# Minibinder variants against a Gilliamella BioF2-like acetyltransferase domain-containing protein

Target sequence, possibly one domain of the protein: MRRKNQITVHCYNKNNRSELMFFYDLYLKTMKKVNANYCISLPLIEDLLNDERNAELYFAYYNGKIVSGSIILKSKNNIFYWINASDSVSLKFKPNHKVLSHIITKYSDIDYINLGGSHSDTLRQFKKTWVAKDFKYYVFEKAF

Starting minibinder, 71 residues: MTKREIIQNLLTGLVEVGNYKALRELADFFADMAKKYASEDADIEELDKEFDEYMARVLKIIEEAKAAQAS

A model of the two together, with the target as the first chain:
Amino acid sequence: MRRKNQITVHCYNKNNRSELMFFYDLYLKTMKKVNANYCISLPLIEDLLNDERNAELYFAYYNGKIVSGSIILKSKNNIFYWINASDSVSLKFKPNHKVLSHIITKYSDIDYINLGGSHSDTLRQFKKTWVAKDFKYYVFEKAF
Amino acid sequence: MTKREIIQNLLTGLVEVGNYKALRELADFFADMAKKYASEDADIEELDKEFDEYMARVLKIIEEAKAAQAS
């Protein structure tokens, strides 16, 4: 048993709806913190996730609990990092970096991984880390 | 509105109307455009035109689907 790394990542299994329900609660809390004007409904998220060709949901676990959930959109040539919901206290363990690392490794044959439209210093640090390791990646801000 | 904001709005709209074929096609379009923009020979003005035209078509798809659902 590894004793140092507390973050593990796995993909949502649509037969285990309790994880989806937990993610949705985390999503609503996250959207409330940022004063979002609109939240995608749970039925829409569930319908989107019914076919893994279109989307996947990934969880980061810390001490047996979900601390982050991320929805990616999928196509033939692209992975788009669309929605993230994270427990604020757990961000110091960088759960979202673990999720992104997992996705990049799993989809290493895909031409591009789109990290969304974020301007944050977190995205810039992630780009520096992963470009140096020869992962394919693009940022809309630089291209547009 | 930035290109990122336009993209996010259209992805959300396609999910809301349940058009997952168009969703995958939009994601592929973004990958293709990113490659074109990164080219040293890129004609930015022409690529912006191509981007805008495609986004207008996606918006039309979303609006037509919403109208059909309202009737």
């Amino acid at each position: 048993m590894r004793r140092k790394n507390q973050i593990t990542v796995h993909c949502y299994n649509k037969n285990n709806r309790s994880e989806l329900m937990f993610f949705y609660d985390l999503y609503l809390k996250t959207m409330k913190k940022v004063n979002a004007n609109y939240c995608i409904s749970l039925p829409l998220i569930e319908d989107l996730l019914n076919d893994e060709r279109n989307a996947e949901l990934y969880f980061a676990y810390y001490n047996g609990k979900i601390v982050s959930g991320s929805i990616i959109l999928k196509s033939k040539n692209n992975i788009f990092y669309w929605i993230n919901a994270s427990d604020s206290v757990s961000l110091k363990f960088k759960p979202n970096h673990k999720v992104l690392s997992h996705i990049i490794t799993k989809y290493s044959d895909i031409d591009y991984i789109n990290l969304g439209g974020s301007h944050s210093d977190t995205l810039r640090q992630f780009k520096k880390t992963w470009v140096a390791k020869d992962f394919k990646y693009y940022v809309f801000e630089k291209a547009f | 509105m930035t290109k990122r904001e336009i993209i996010q709005n259209l992805l959300t709209g396609l999910v809301e109307v349940g058009n997952y074929k168009a969703l995958r096609e939009l994601a592929d379009f973004f990958a293709d455009m990113a490659k074109k923009y990164a080219s040293e020979d890129a004609d930015i003005e022409e690529l912006d035109k191509e981007f805008d035209e495609y986004m207008a078509r996606v918006l039309k798809i979303i609006e037509e689907a919403k109208a059909a659902q309202a009737s």

The site centred on target strands bearing L73, N78, F80, W82 and Y112, bordered by a helix carrying D47 and L48 and by several loops. The binder met it mainly through helices 1 and 2. All structures here were computed models, and all binding outcomes were predictions drawn from them, not measurements. Each variant was made from the working design, meaning the best one up to that point, and mutated positions always belong to the binder.

## The face of binder helix 2

The variant with A to E at position 31 was built from the starting design and was predicted to be a far weaker binder. The alanine had rested against target N78 and Y112, whereas the variant could not be placed reliably. A long, charged side chain probably fitted poorly where a methyl group had sat.

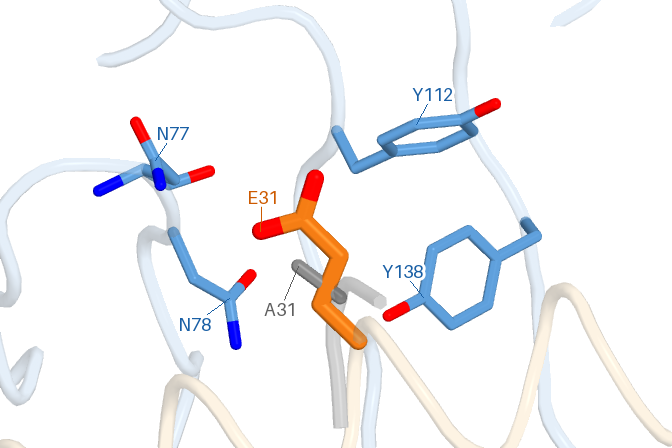
A to E at position 31, with the old side chain gray, the new one orange, and target N77, N78, Y112 and Y138 blue. Here and below, any dashes link polar atoms that lie close in one sampled model; a bond that most other predictions lack is treated as absent in the text.

With L to Y at position 23, R to Y at position 24 and Y to T at position 37, modelled binding dropped sharply. Binder L23 had touched target L73, binder R24 had hydrogen-bonded to target N54, and binder Y37 had lain against target A143 and F144. No dependable complex emerged, and the three mutations' effects could not be separated.

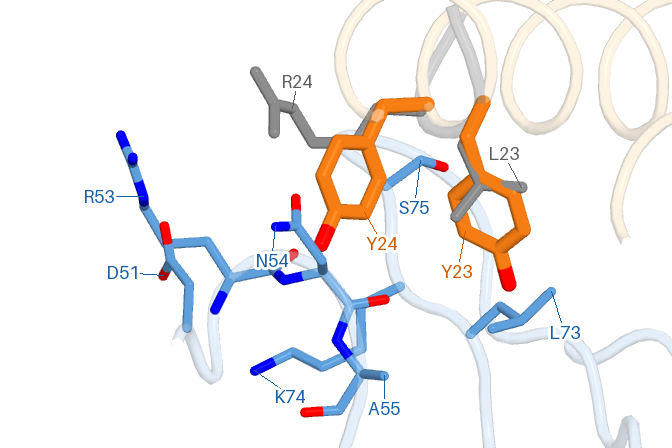
L to Y at position 23 and R to Y at position 24, overlaid on the earlier design's pose near target N54, L73 and S75.

When Y to M at position 20, F to V at position 30 and A to V at position 31 were introduced, predicted binding was weakened. The original residues had met target D47, F140 and Y112, respectively, and the variant's placement was uncertain. Losing the tyrosine hydroxyl may have contributed, as may putting β-branched valines in a helix.

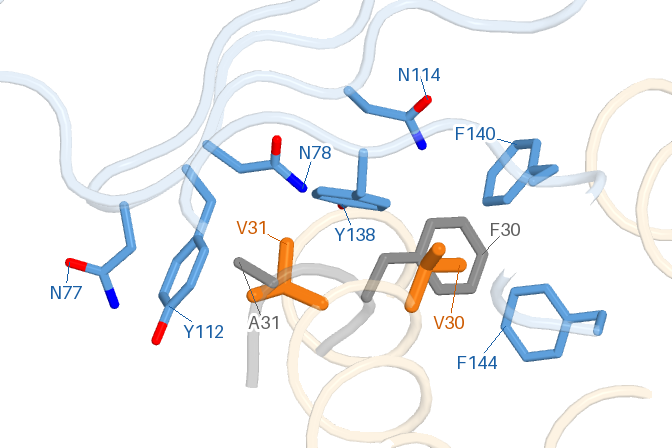
F to V at position 30 and A to V at position 31, near target N78, Y112, Y138 and F140.

The variant with L to M at position 23 was predicted to bind more tightly and became the working design. Methionine kept the contact with target L73 and also reached target N54, plausibly through its longer, flexible chain. Elsewhere, binder T12 gained a hydrogen bond to target W82, and binder Q8 shifted its bond to that residue's backbone. Binder Y20 lost its packing against target D47 but kept the hydrogen bond.

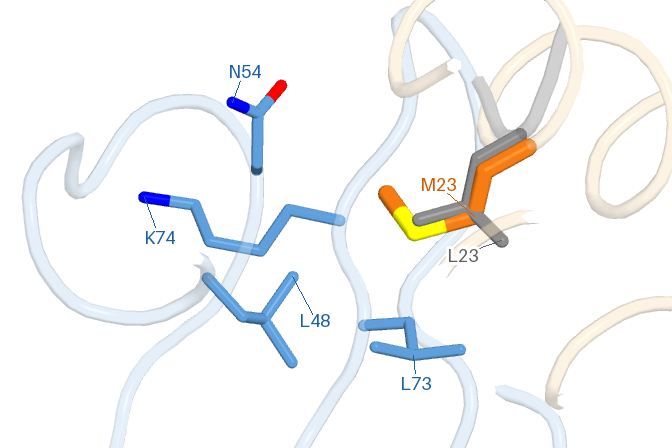
L to M at position 23, near target L48, N54, L73 and K74.

## The polar rim around target D47 and N54

For R to M at position 24, the computed verdict was strongly unfavorable. Arginine had hydrogen-bonded to target N54 and lain along target K74 and S75. The variant found no convincing fit, perhaps because methionine could not donate that bond.

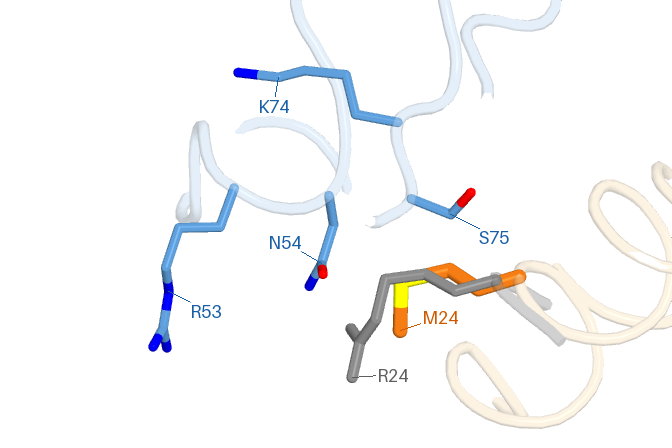
R to M at position 24, near target R53, N54, K74 and S75.

Built from the working design, the variant with Y to Q at position 20 was a far weaker binder in the prediction. Tyrosine had hydrogen-bonded to target D47 and the L48 backbone while resting against target L48 and N54. The new contacts were unresolved, but a polar group without the ring apparently did not suffice.

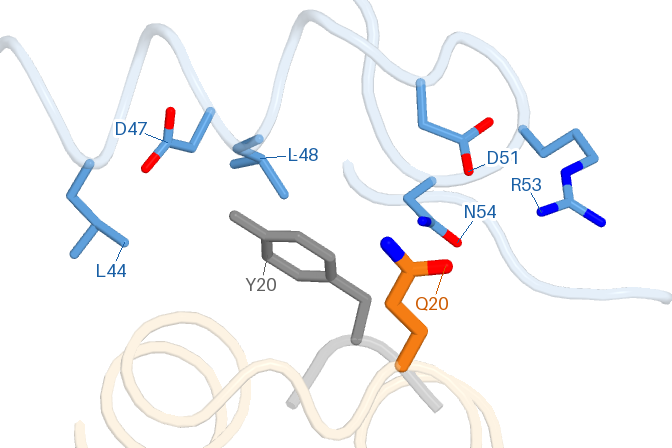
Y to Q at position 20, near target L44, D47, L48 and N54.

With R to E at position 24, modelled binding fell steeply, and no trustworthy pose remained. Glutamate replaced the hydrogen-bond donor beside target N54 with a negatively charged acceptor, probably a poor match for nearby carbonyl oxygens.

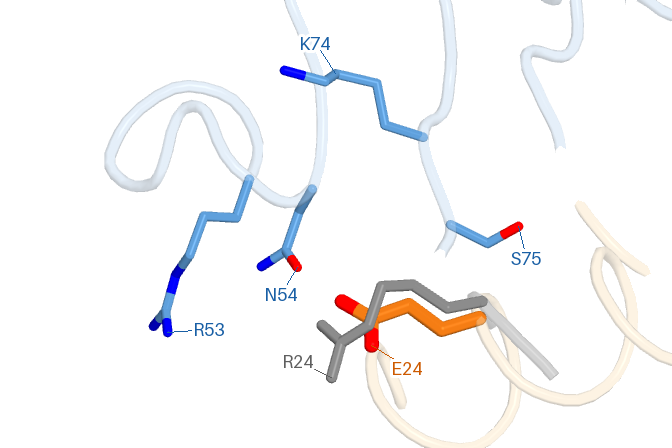
R to E at position 24, near target R53, N54, K74 and S75.

When R to Q at position 24 was introduced, predicted binding was essentially unchanged. Glutamine preserved the bond to target N54 and the contact with target S75, and added bonds to the target backbone at R53 and K74. Set beside methionine and glutamate, this suggested that donating hydrogen bonds mattered more than positive charge. The working design kept arginine.

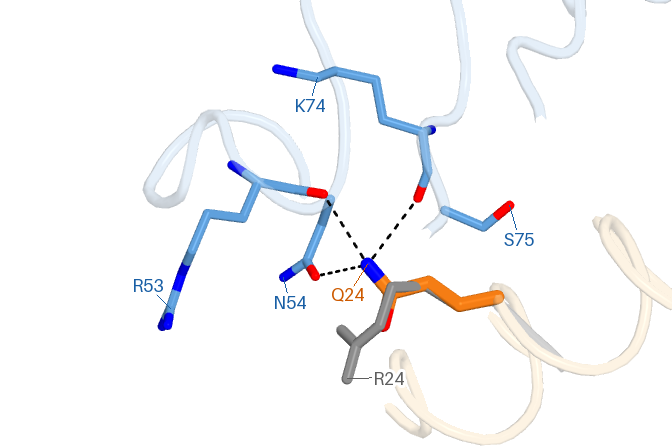
R to Q at position 24, near target R53, N54, K74 and S75.

The variant combining E to Y at position 16, R to M at position 24 and M to F at position 33 was predicted to bind far less tightly, with no clear placement. Binder E16 had hydrogen-bonded to target Y38, while binder M33 had made no consistent contact. Methionine at position 24 had already fared badly alone, so little could be inferred about the other mutations.

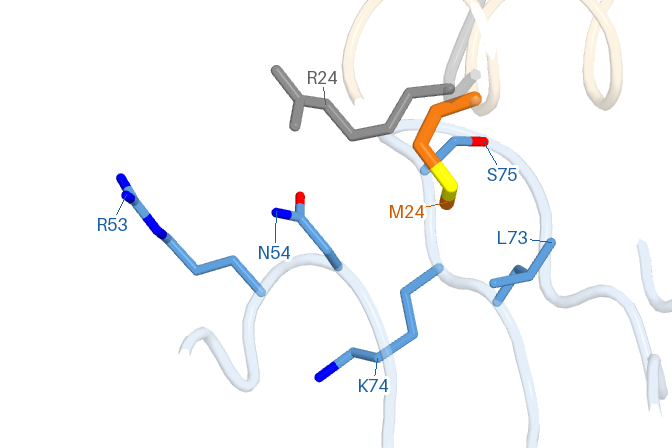
R to M at position 24 in the combined variant, near target N54, L73, K74 and S75.

For Y to A at position 20, the prediction was strongly unfavorable and the binding mode uncertain. Alanine had neither the hydroxyl to bond with target D47 nor the ring to cover target L48. As with glutamine, the likely loss was tyrosine's combination of reach, packing and hydrogen bonding.

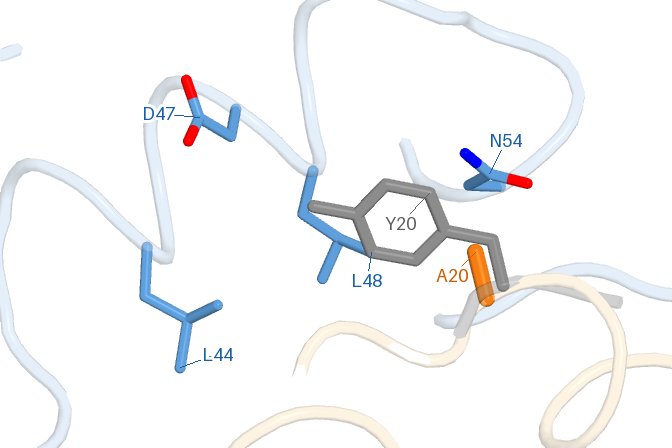
Y to A at position 20, near target L44, D47, L48 and N54.

## The hydrophobic centre and the turn beside target S75

The variant with L to K at position 11 was modelled as a much weaker binder. Leucine had sat against target L73 and F80, and the lysine variant had no settled position. Burying a charge on that nonpolar surface was the probable cost.

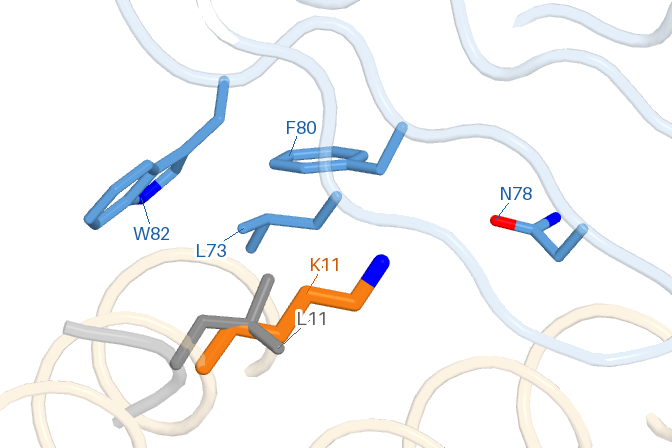
L to K at position 11, near target L73, N78, F80 and W82.

With V to Y at position 15, computed binding dropped heavily. Valine had nestled against target L48 and W82. No reliable complex was obtained with tyrosine, whose ring may have been too large for the space.

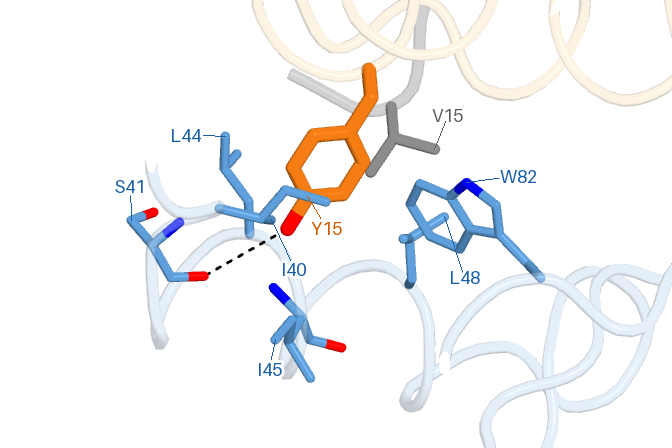
V to Y at position 15, near target I40, L44, L48 and W82.

Introducing D to V at position 28 greatly weakened predicted binding and left the pose in doubt. Aspartate had hydrogen-bonded to target S75 and the backbone of target N77. Valine's side chain could make neither bond, which likely made it a poor partner for this polar turn.

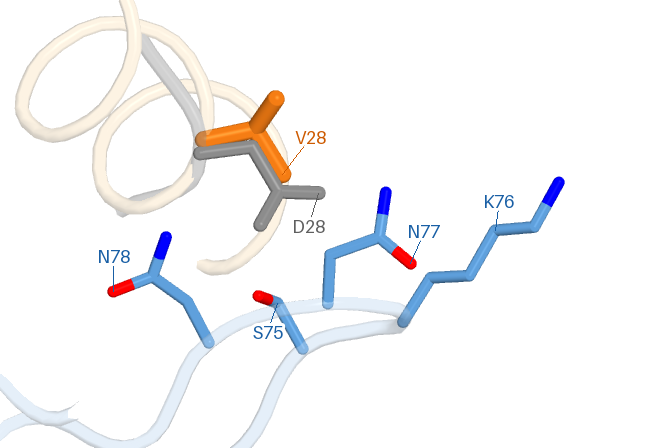
D to V at position 28, near target S75, K76, N77 and N78.

The variant with Q to A at position 8, M to W at position 23 and A to M at position 34 was expected to bind far less tightly, and its contacts could not be established. It removed the side chain bonded to the target W82 backbone and added bulk facing target L73 and Y138. Any of these changes could have been responsible.

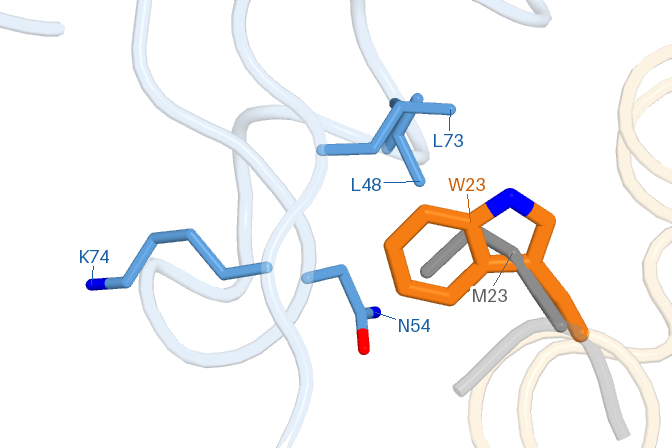
M to W at position 23, near target L48, N54, L73 and K74.

## From target Y112 and F140 across to L48

For K to L at position 35, the predicted verdict was favorable, and the mutation was carried forward. Lysine had hydrogen-bonded to target Y112 and touched target F135, whereas leucine simply lay against Y112. A nonpolar side chain may have suited that aromatic surface better. Binder R4 also gained contact with target F80 and a bond to the target Y81 backbone, while binder A38 lost touch with target F135.

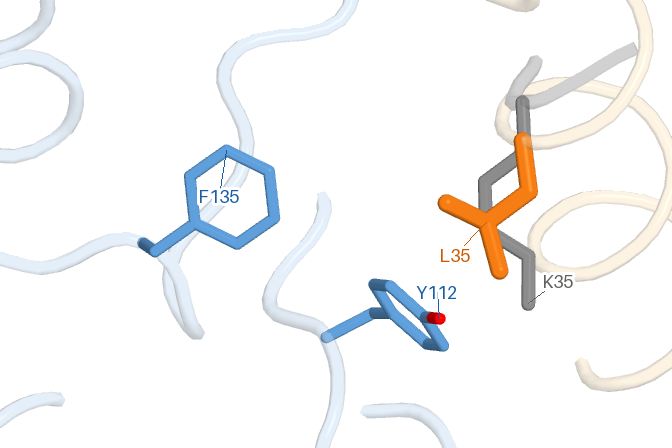
K to L at position 35, near target Y112 and F135.

The variant with R to N at position 4, A to I at position 27 and F to G at position 30 was predicted to be the stronger binder and became the working design. Asparagine traded arginine's contacts at target F80, Y81 and G116 for hydrogen bonds to target N114 and the F140 backbone, including a backbone-to-backbone bond. Where binder A27 had offered only a backbone bond to target N78, isoleucine spread across target L73, K74, S75, N78 and F80.

Glycine gave up the phenylalanine's contacts with target F80, N114 and F144 and only grazed target Y138 and F140. Removing the ring may have made room for the neighbouring changes, and binder K3 and I7 now reached target F140. None of the three mutations was tested alone, so the gain belonged to the set.

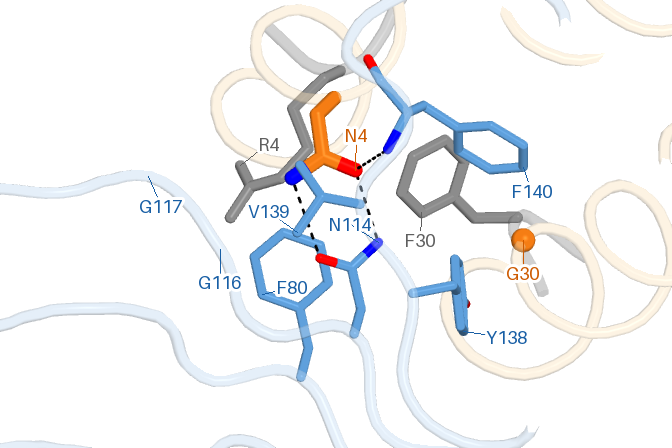
R to N at position 4 and F to G at position 30, near target F80, N114, Y138, V139 and F140.

With V to M at position 15, modelled binding dropped, and valine was retained. Methionine kept the contacts with target L48, L73 and W82 and added L44. However, binder T12 lost its bond and packing with target W82, and binder E16 no longer rested against target Y38. As with tyrosine, extra bulk seemed to disturb a close fit.

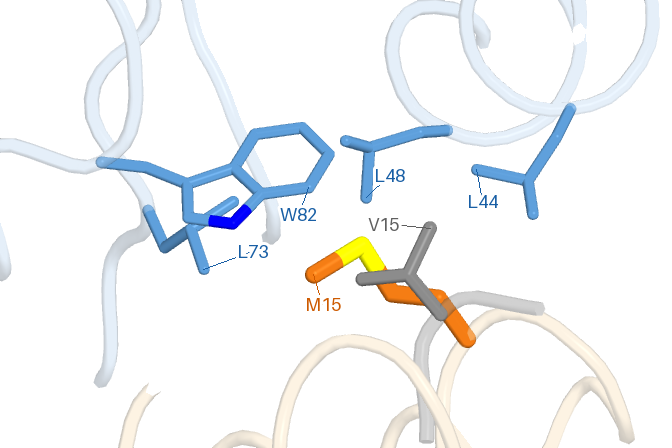
V to M at position 15, near target L44, L48, L73 and W82.

## The whole interface

The best design overall: MTKNEIIQNLLTGLVEVGNYKAMRELIDFGADMALKYASEDADIEELDKEFDEYMARVLKIIEEAKAAQAS

It carried N4, M23, I27, G30 and L35 and was predicted to bind far better than the start, with a confidently modelled interface.

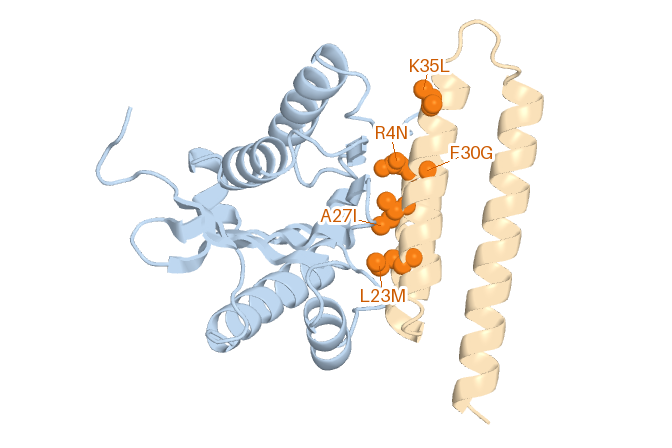
The final complex, with the target pale blue, the binder pale orange and the side chains that differ from the start as orange spheres.

The predictions favored a nonpolar centre, with binder L11, a compact V15 and a flexible M23 covering target L48, L73, F80 and W82. Around it they favored hydrogen bonds: tyrosine at position 20 for target D47, a donor such as arginine or glutamine at position 24 for target N54, and aspartate at position 28 for target S75. Binder Q8 and T12 also bonded to target W82, and binder E16 to target Y38, though none was tested alone. Binder N4, I27 and G30 were favored as a group, and leucine was preferred to lysine at position 35, although it was not among the final design's contacts.

The changes to avoid, by these predictions, were lysine at position 11, larger side chains at 15, loss of the tyrosine at 20, an acidic or nonpolar residue at 24, valine at 28, and glutamate in place of the small alanine at 31.